# A minibinder on the helical face of a DUF6378 protein

The binder covers a mostly helical surface of a DUF6378 domain-containing protein from Hyphomicrobiales. Leucine, methionine and tryptophan side chains form a hydrophobic patch there, bordered by arginine and lysine.

Target sequence: MKAGKIIGSAATLVGGDRQEAYGLDPMPGFARIALLWNGLLAVAGKAPKRPIDEHDVAQMMVSLKQARAYTGPLRLDHYIDEAGWAALAGEAASRLRGAYIKPDGDAV

Starting minibinder, 91 residues: DDDSDDELMDILEDLKELVESGDDDDDEEELAKGLMALFKAAGLDGVSPSTVKKLVKKASSKSPVGALIDLMEIIDKYFEGDSFFDDDDDD

Predicted structure:
Amino acid sequence: MKAGKIIGSAATLVGGDRQEAYGLDPMPGFARIALLWNGLLAVAGKAPKRPIDEHDVAQMMVSLKQARAYTGPLRLDHYIDEAGWAALAGEAASRLRGAYIKPDGDAV
Amino acid sequence: DDDSDDELMDILEDLKELVESGDDDDDEEELAKGLMALFKAAGLDGVSPSTVKKLVKKASSKSPVGALIDLMEIIDKYFEGDSFFDDDDDD
Repeated sequence: MKAGKIIGSAATLVGGDRQEAYGLDPMPGFARIALLWNGLLAVAGKAPKRPIDEHDVAQMMVSLKQARAYTGPLRLDHYIDEAGWAALAGEAASRLRGAYIKPDGDAV
Repeated sequence: DDDSDDELMDILEDLKELVESGDDDDDEEELAKGLMALFKAAGLDGVSPSTVKKLVKKASSKSPVGALIDLMEIIDKYFEGDSFFDDDDDD
């Protein structure tokens, strides 16, 4: 399978099927998943001083897919999913960077 | 929605306080309840209480990385279990 087809499959998951299955904006769900990860780390006595955010969640899922790609038989799903999670990480970073770097006059 | 986020932050702070007060046996059930509330809020309603309790036990041990990996597997199955790519051509 060529790289363009892999990226096309990831784009379909992120832009089409994912939005249809999970609603128009999944980012609030990822922020709540980040709270869950912070909760598990707190249970471990290892809550970070800078809490995990939705960008970190997406990046950790990229790491999971990378690890799976190195173990077991070849499954192209891992690469498609890795590309999808990397795109979601970029979306989360763009959202958080806007909110963290307060644009002038942008009150919410 | 904003009130729900404040409640979730309270749960997180309660978890931190329980761990700092540091009684392993009594705290596991309260830790599991708090974590279960976070699972529910994240939309992971299908996770069983026994799974959450196992996560707490593993996280409280000397192997918290294992618990984190288990959590990543749960999240992965949740997103993959709905079949991100719904291809009806074949299996």

Every structure here is predicted, and every outcome is inferred from those models rather than measured. Each variant is compared with the reference, the best design so far, and mutated positions always belong to the binder.

## The hydrophobic patch

Variant 1 changes L to M at position 31 and I to T at position 75. In the starting design, L31 rests on target V43, and I75 lies against target I33, W37 and M61.

The modelled interface improves, and both mutations carry forward. M31 keeps the same partner. T75 loses target M61 but stays on I33 and W37, adding a hydrogen bond to the tryptophan, while binder L68 gains target M60. Threonine plausibly suits this spot by offering a hydroxyl to the indole NH while retaining a methyl for packing, though its effect is not isolated.

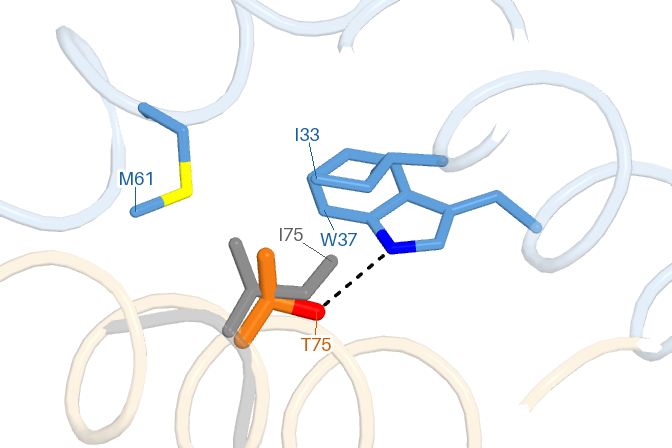
I to T at position 75, with the old side chain in gray, the new one in orange, and target I33, W37 and M61 in blue. Dashes in these pictures mark polar contacts in a single prediction; some don't hold up in repeat predictions, and the text doesn't count them.

Variant 2 makes D to E at position 5 and L to M at position 68. D5 forms a salt bridge with target R32, and L68 sits on target L40 and M60.

Computed binding goes down sharply, so the reference stays. E5 trades the salt bridge for contact with target A31. M68 leaves target L40 and meets W37, L41, I52 and M60. The binder shifts, and its A59 comes off target L40 and A44. Leucine's compact, branched shape may seat the helix better, even though methionine reaches farther.

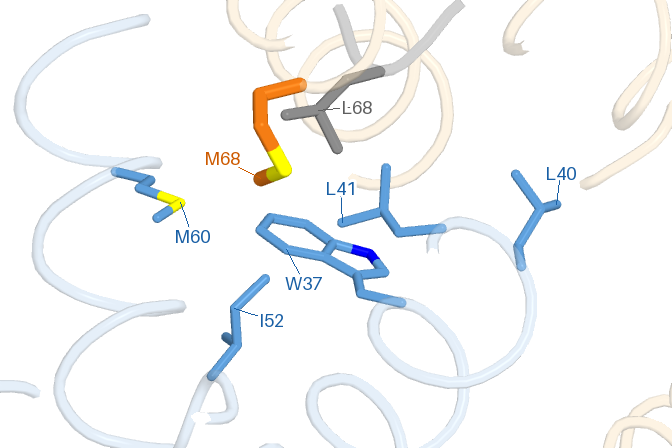
L to M at position 68, among target W37, L40, L41, I52 and M60.

Variant 3 combines L to M at position 8, E to K at position 30, L to Q at position 38 and P to L at position 64. L8 touches target R32 and L35, E30 has no stable partner, L38 covers target L36, and P64 grazes target A44 and K46.

The set is predicted to destabilize the complex and is dropped. M8 adds target L36, L64 settles against target L41, A44 and K46, and K30 stays free. Q38 exchanges its packing for a hydrogen bond to the backbone of target L35. Putting an amide on a hydrophobic surface is a likely cost, but any of the mutations could contribute.

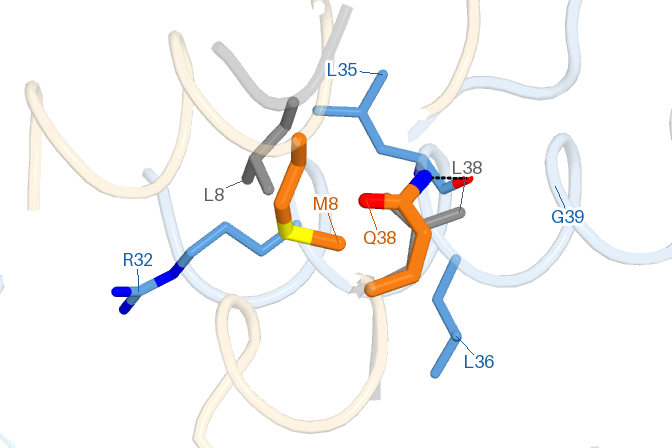
L to M at position 8 and L to Q at position 38, beside target R32, L35, L36 and G39.

## The end of binder helix 4 and the tail

Variant 4 carries F to M at position 79, E to N at position 80 and F to D at position 84. F79 contacts target F30, I33 and W85. E80 pairs with target K65 but lies near the like charge of target D81, and F84 brushes target L13.

Computed binding is essentially unchanged, and the reference stands. M79 keeps the ring's partners and adds target Y22, N80 only skims its neighbours, and D84 has no lasting contact. Methionine seems an adequate hydrophobic substitute, while losing both attraction and repulsion at position 80 may cancel out.

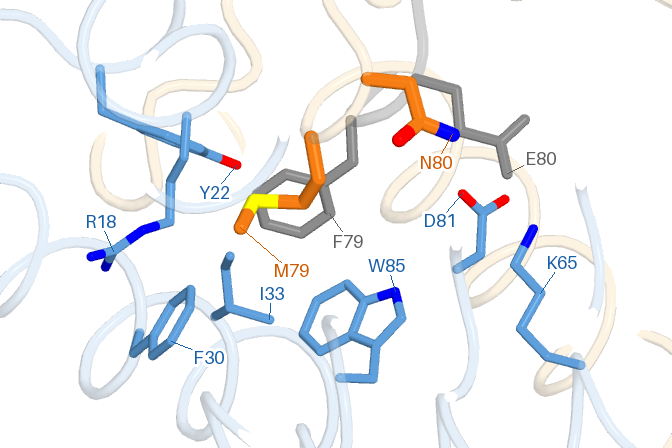
F to M at position 79 and E to N at position 80, near target Y22, F30, I33, K65, D81 and W85.

Variant 5 has L to T at position 12, I to L at position 69 and F to M at position 79. L12 leans on target N38, I69 makes no consistent contact, and F79 lies on target F30, I33 and W85.

The modelled interface holds steady, and nothing is kept. T12 makes only glancing contacts, L69 stays free, and binder L15 gains target V43. M79 retains the same partners, again suggesting that an aromatic ring is optional here.

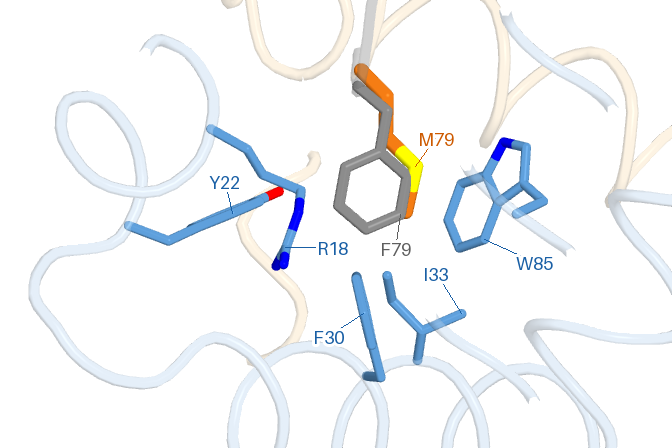
F to M at position 79, with target R18, Y22, F30, I33 and W85.

Variant 6 changes M to Q at position 9 and F to K at position 84. The old residues just reach target L35 and L13, respectively.

Predicted stability stays about level, leaving the reference in place. Q9 keeps its faint contact and K84 finds no stable partner. Both positions probably contribute little in this design.

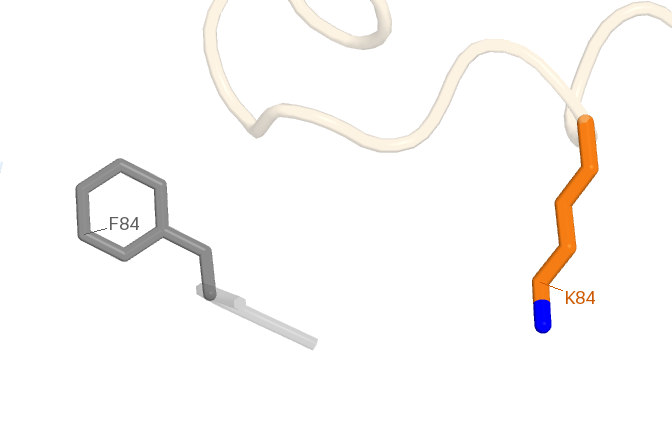
F to K at position 84, with the old binder laid onto the new pose and no target residue near enough to draw.

## Around target L40

Variant 7 makes L to W at position 68 and E to Q at position 73. L68 rests on target L40 and M60, while E73 lightly touches target L64 and R68.

The modelled interface deteriorates markedly, and the pair is discarded. W68 contacts target W37, L41 and M60 but not L40, and Q73 disengages. Binder A42 loses target R32, and binder M72 loses target L64. The bulky indole may wedge the surfaces apart, although removing a charge near R68 could also matter.

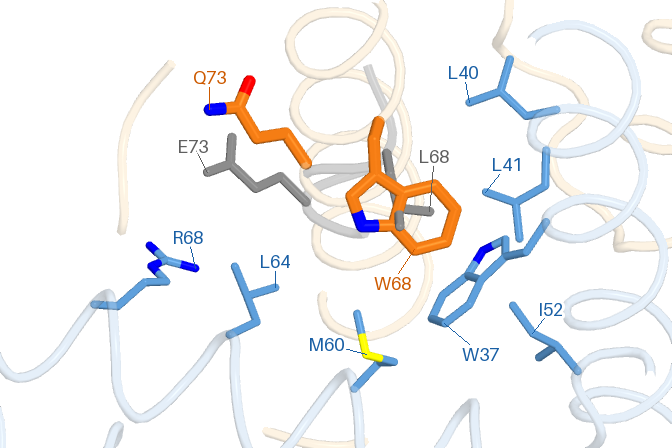
L to W at position 68 and E to Q at position 73, with target W37, L40, L41, M60, L64 and R68.

Variant 8 combines L to I at position 44, A to E at position 59 and F to L at position 84. A59 nestles against target L40 and A44, whereas L44 and F84 merely graze target L36 and L13, respectively.

Computed binding falls steeply, and the reference is retained. The binder cannot be placed reliably, so its new contacts are unknown. A larger, charged side chain in alanine's snug hydrophobic site is the likeliest cause.

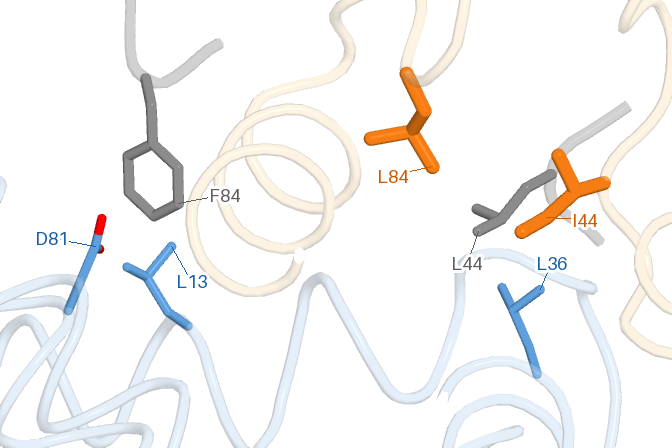
F to L at position 84 and L to I at position 44, laid onto the earlier pose, with target L13, L36 and D81.

## The R32 and W85 edges of the target

Variant 9 brings D to S at position 1, D to E at position 5, A to L at position 41 and F to L at position 79. D1 is free, D5 pairs with target R32, A41 brushes that arginine, and F79 contacts target F30, I33 and W85.

Together these are predicted to stabilize the complex, and all four enter the reference. S1 and E5 have no lasting partners, and binder L41 still only brushes target R32. L79 keeps target I33 and W85, while binder A42 gains target L36. With a salt bridge and the F30 contact gone, the contacts do not readily explain the gain.

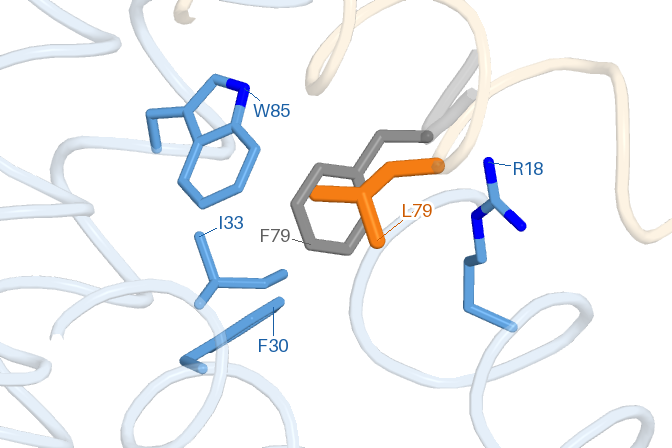
F to L at position 79, beside target R18, F30, I33 and W85.

## Along binder helix 4

Variant 10 changes K to R at position 16 and L to F at position 68. K16 skims target A42 and A47, and L68 lies on target L40 and M60.

The modelled interface deteriorates severely, so neither mutation is kept. No dependable binding arrangement emerges. Since lysine to arginine is a mild change at a peripheral site, a poor fit of the rigid ring at position 68 seems more likely.

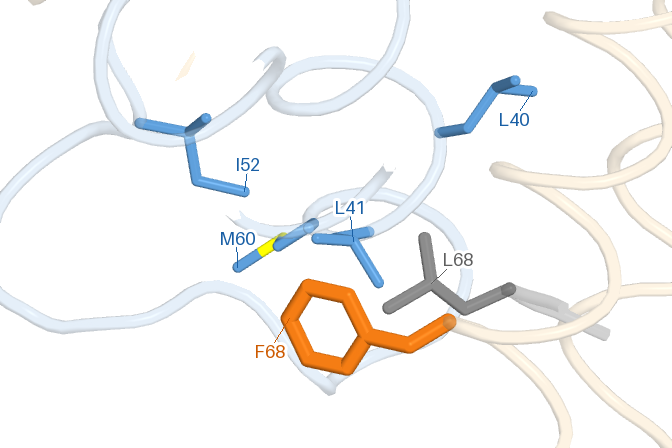
L to F at position 68, among target L40, L41, I52 and M60.

Variant 11 carries V to Q at position 19, L to I at position 55, I to W at position 69 and M to Y at position 72. V19 sits on target V43, L55 grazes target L40, I69 is free, and M72 fits against target W37, M60 and L64.

A large drop in computed binding rules the set out. The binder's placement is uncertain. The new aromatic rings may crowd helix 4, and glutamine may suit target V43 poorly, but these effects cannot be separated.

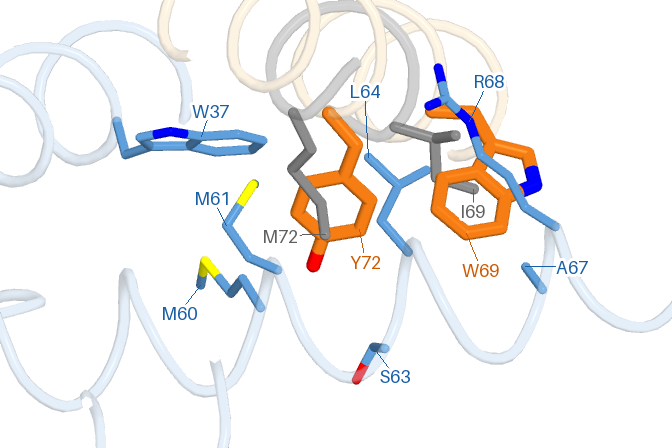
M to Y at position 72 and I to W at position 69, near target W37, M60, M61, L64 and R68.

Variant 12 makes L to P at position 44 and L to Q at position 79. L44 lightly touches target I33 and L36, and L79 rests on target I33 and W85.

This pair is predicted to destabilize the complex greatly and is dropped. P44 has no stable partner. Q79 hydrogen-bonds to target R18 and Y22 and lies against Y22 and W85, but leaves I33. The binder shifts, losing packing from its L12 and A59. The new polar bonds may not repay the lost hydrophobic contact, and proline may also distort the loop.

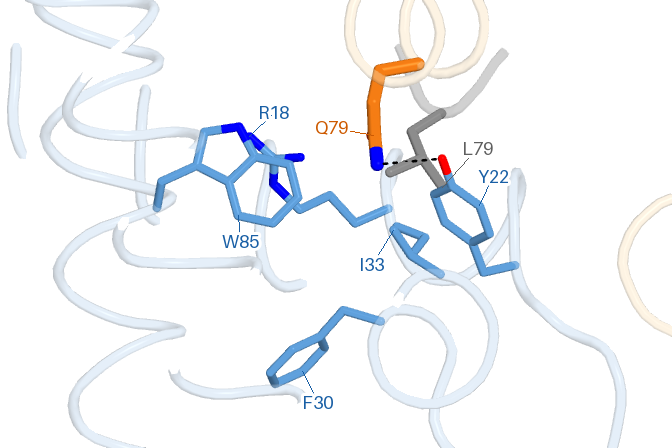
L to Q at position 79, with target R18, Y22, F30, I33 and W85.

## The target helix from R32 to L40

Variant 13 has L to M at position 8, T to V at position 51 and S to M at position 60. L8 contacts target R32 and L35, T51 is free, and S60 just reaches target V43.

Computed binding goes up, making this the reference. M8 extends to target L36, and binder E5 now rests on target L35. V51 remains free, and binder M60 still only grazes target V43. Closer packing of helix 1 may help, but M8 also appears in the unfavorable variant 3, so it cannot take the credit alone.

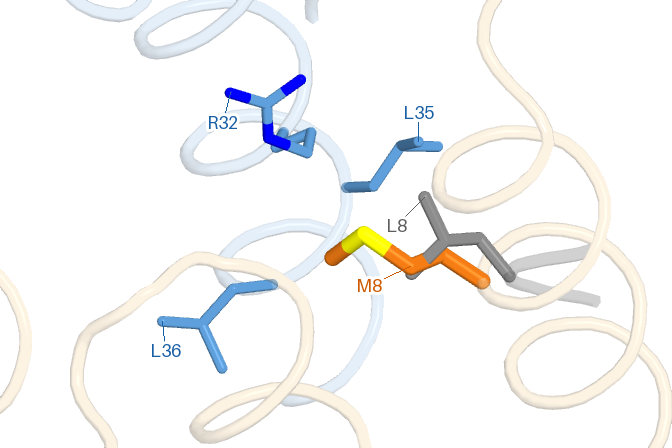
L to M at position 8, beside target R32, L35 and L36.

Variant 14 combines D to W at position 2, L to D at position 68 and T to M at position 75. D2 now forms a salt bridge with target R32, and L68 covers target L40 and M60. T75 touches target I33 and hydrogen-bonds to W37.

The modelled interface deteriorates drastically, and the reference stands. No trustworthy placement is found. Burying a carboxylate at position 68 is probably costly, and the other mutations remove the groups that made the salt bridge and hydrogen bond.

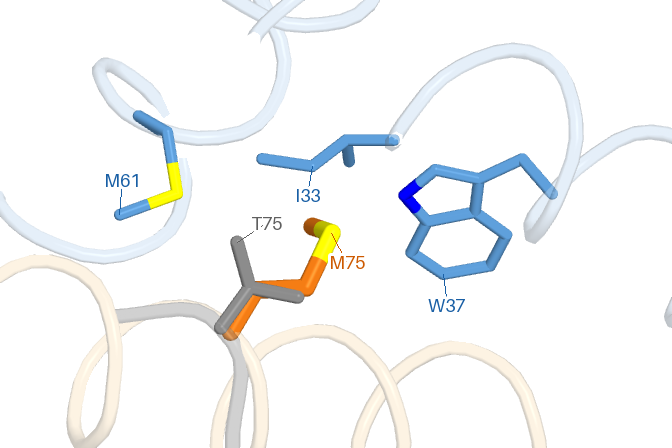
T to M at position 75, with target I33, W37 and M61.

Variant 15 changes D to E at position 2 and E to Q at position 5. D2 pairs with target R32, and E5 lies on target L35.

Computed binding hardly moves, and neither mutation is adopted. E2 loses the salt bridge, while Q5 keeps its contact. An ion pair at the chain's end is probably too exposed to be worth much.

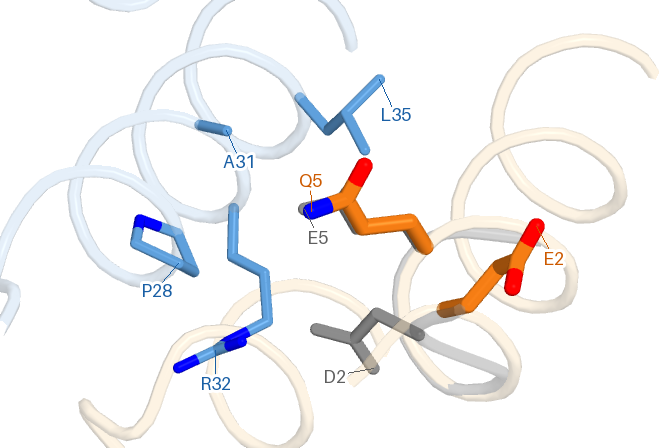
E to Q at position 5 and D to E at position 2, near target P28, A31, R32 and L35.

Variant 16 makes D to N at position 2, E to W at position 5 and L to F at position 71. D2 pairs with target R32, E5 touches target L35, and L71 sits among target L36, W37 and L40.

Strong destabilization of the complex is predicted, so the reference stays. N2 only brushes target R32, W5 covers target A31 and L35, and F71 keeps leucine's partners. Target R32 gains hydrogen bonds, but binder A59, L68 and E73 lose target L40, M60 and L64, respectively. The larger ring at position 71 may prop its neighbours off the surface.

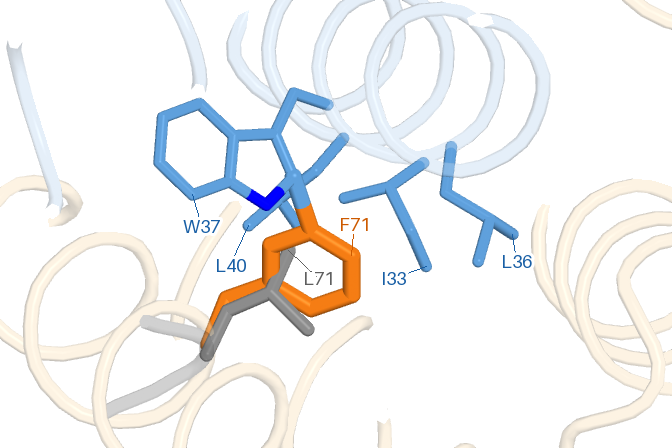
L to F at position 71, among target I33, L36, W37 and L40.

## The whole interface

The best design is variant 13, which also inherits the mutations of variants 1 and 9. Its computed binding is far better than that of the start, and its interface is predicted with confidence.

Final sequence: SDDSEDEMMDILEDLKELVESGDDDDDEEEMAKGLMALFKLAGLDGVSPSVVKKLVKKAMSKSPVGALIDLMEITDKYLEGDSFFDDDDDD

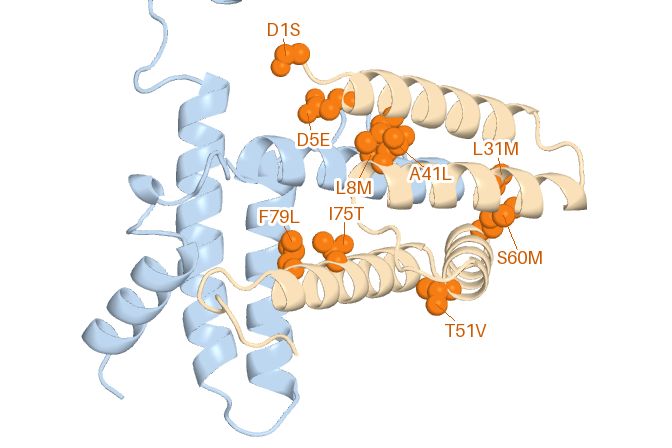
The final complex, with the target in pale blue, the binder in pale orange and side chains that differ from the start as orange spheres.

The predictions favor closely fitting, nonaromatic side chains on the target's hydrophobic patch: binder L68, L71 and M72 over target L36, W37, L40, M60 and L64, with a small A59 beside L40 and A44. Binder T75 supplies a hydrogen bond to target W37. Binder M8 and L38 cover target L36, binder V19 and M31 cover target V43, and position 79 accepts leucine, methionine or phenylalanine against target I33 and W85. At the rim, acidic binder E73, D76 and E80 meet target K65 or R68, while the salt bridge to target R32 appears dispensable.

Because mutations always come in groups, the cautions are inferences. The models disfavor replacing leucine at position 68, aromatic bulk at 71 or 72, charge at 59, and glutamine at 38 or 79. Extra contacts from one side chain are a poor trade when they loosen the packing around it.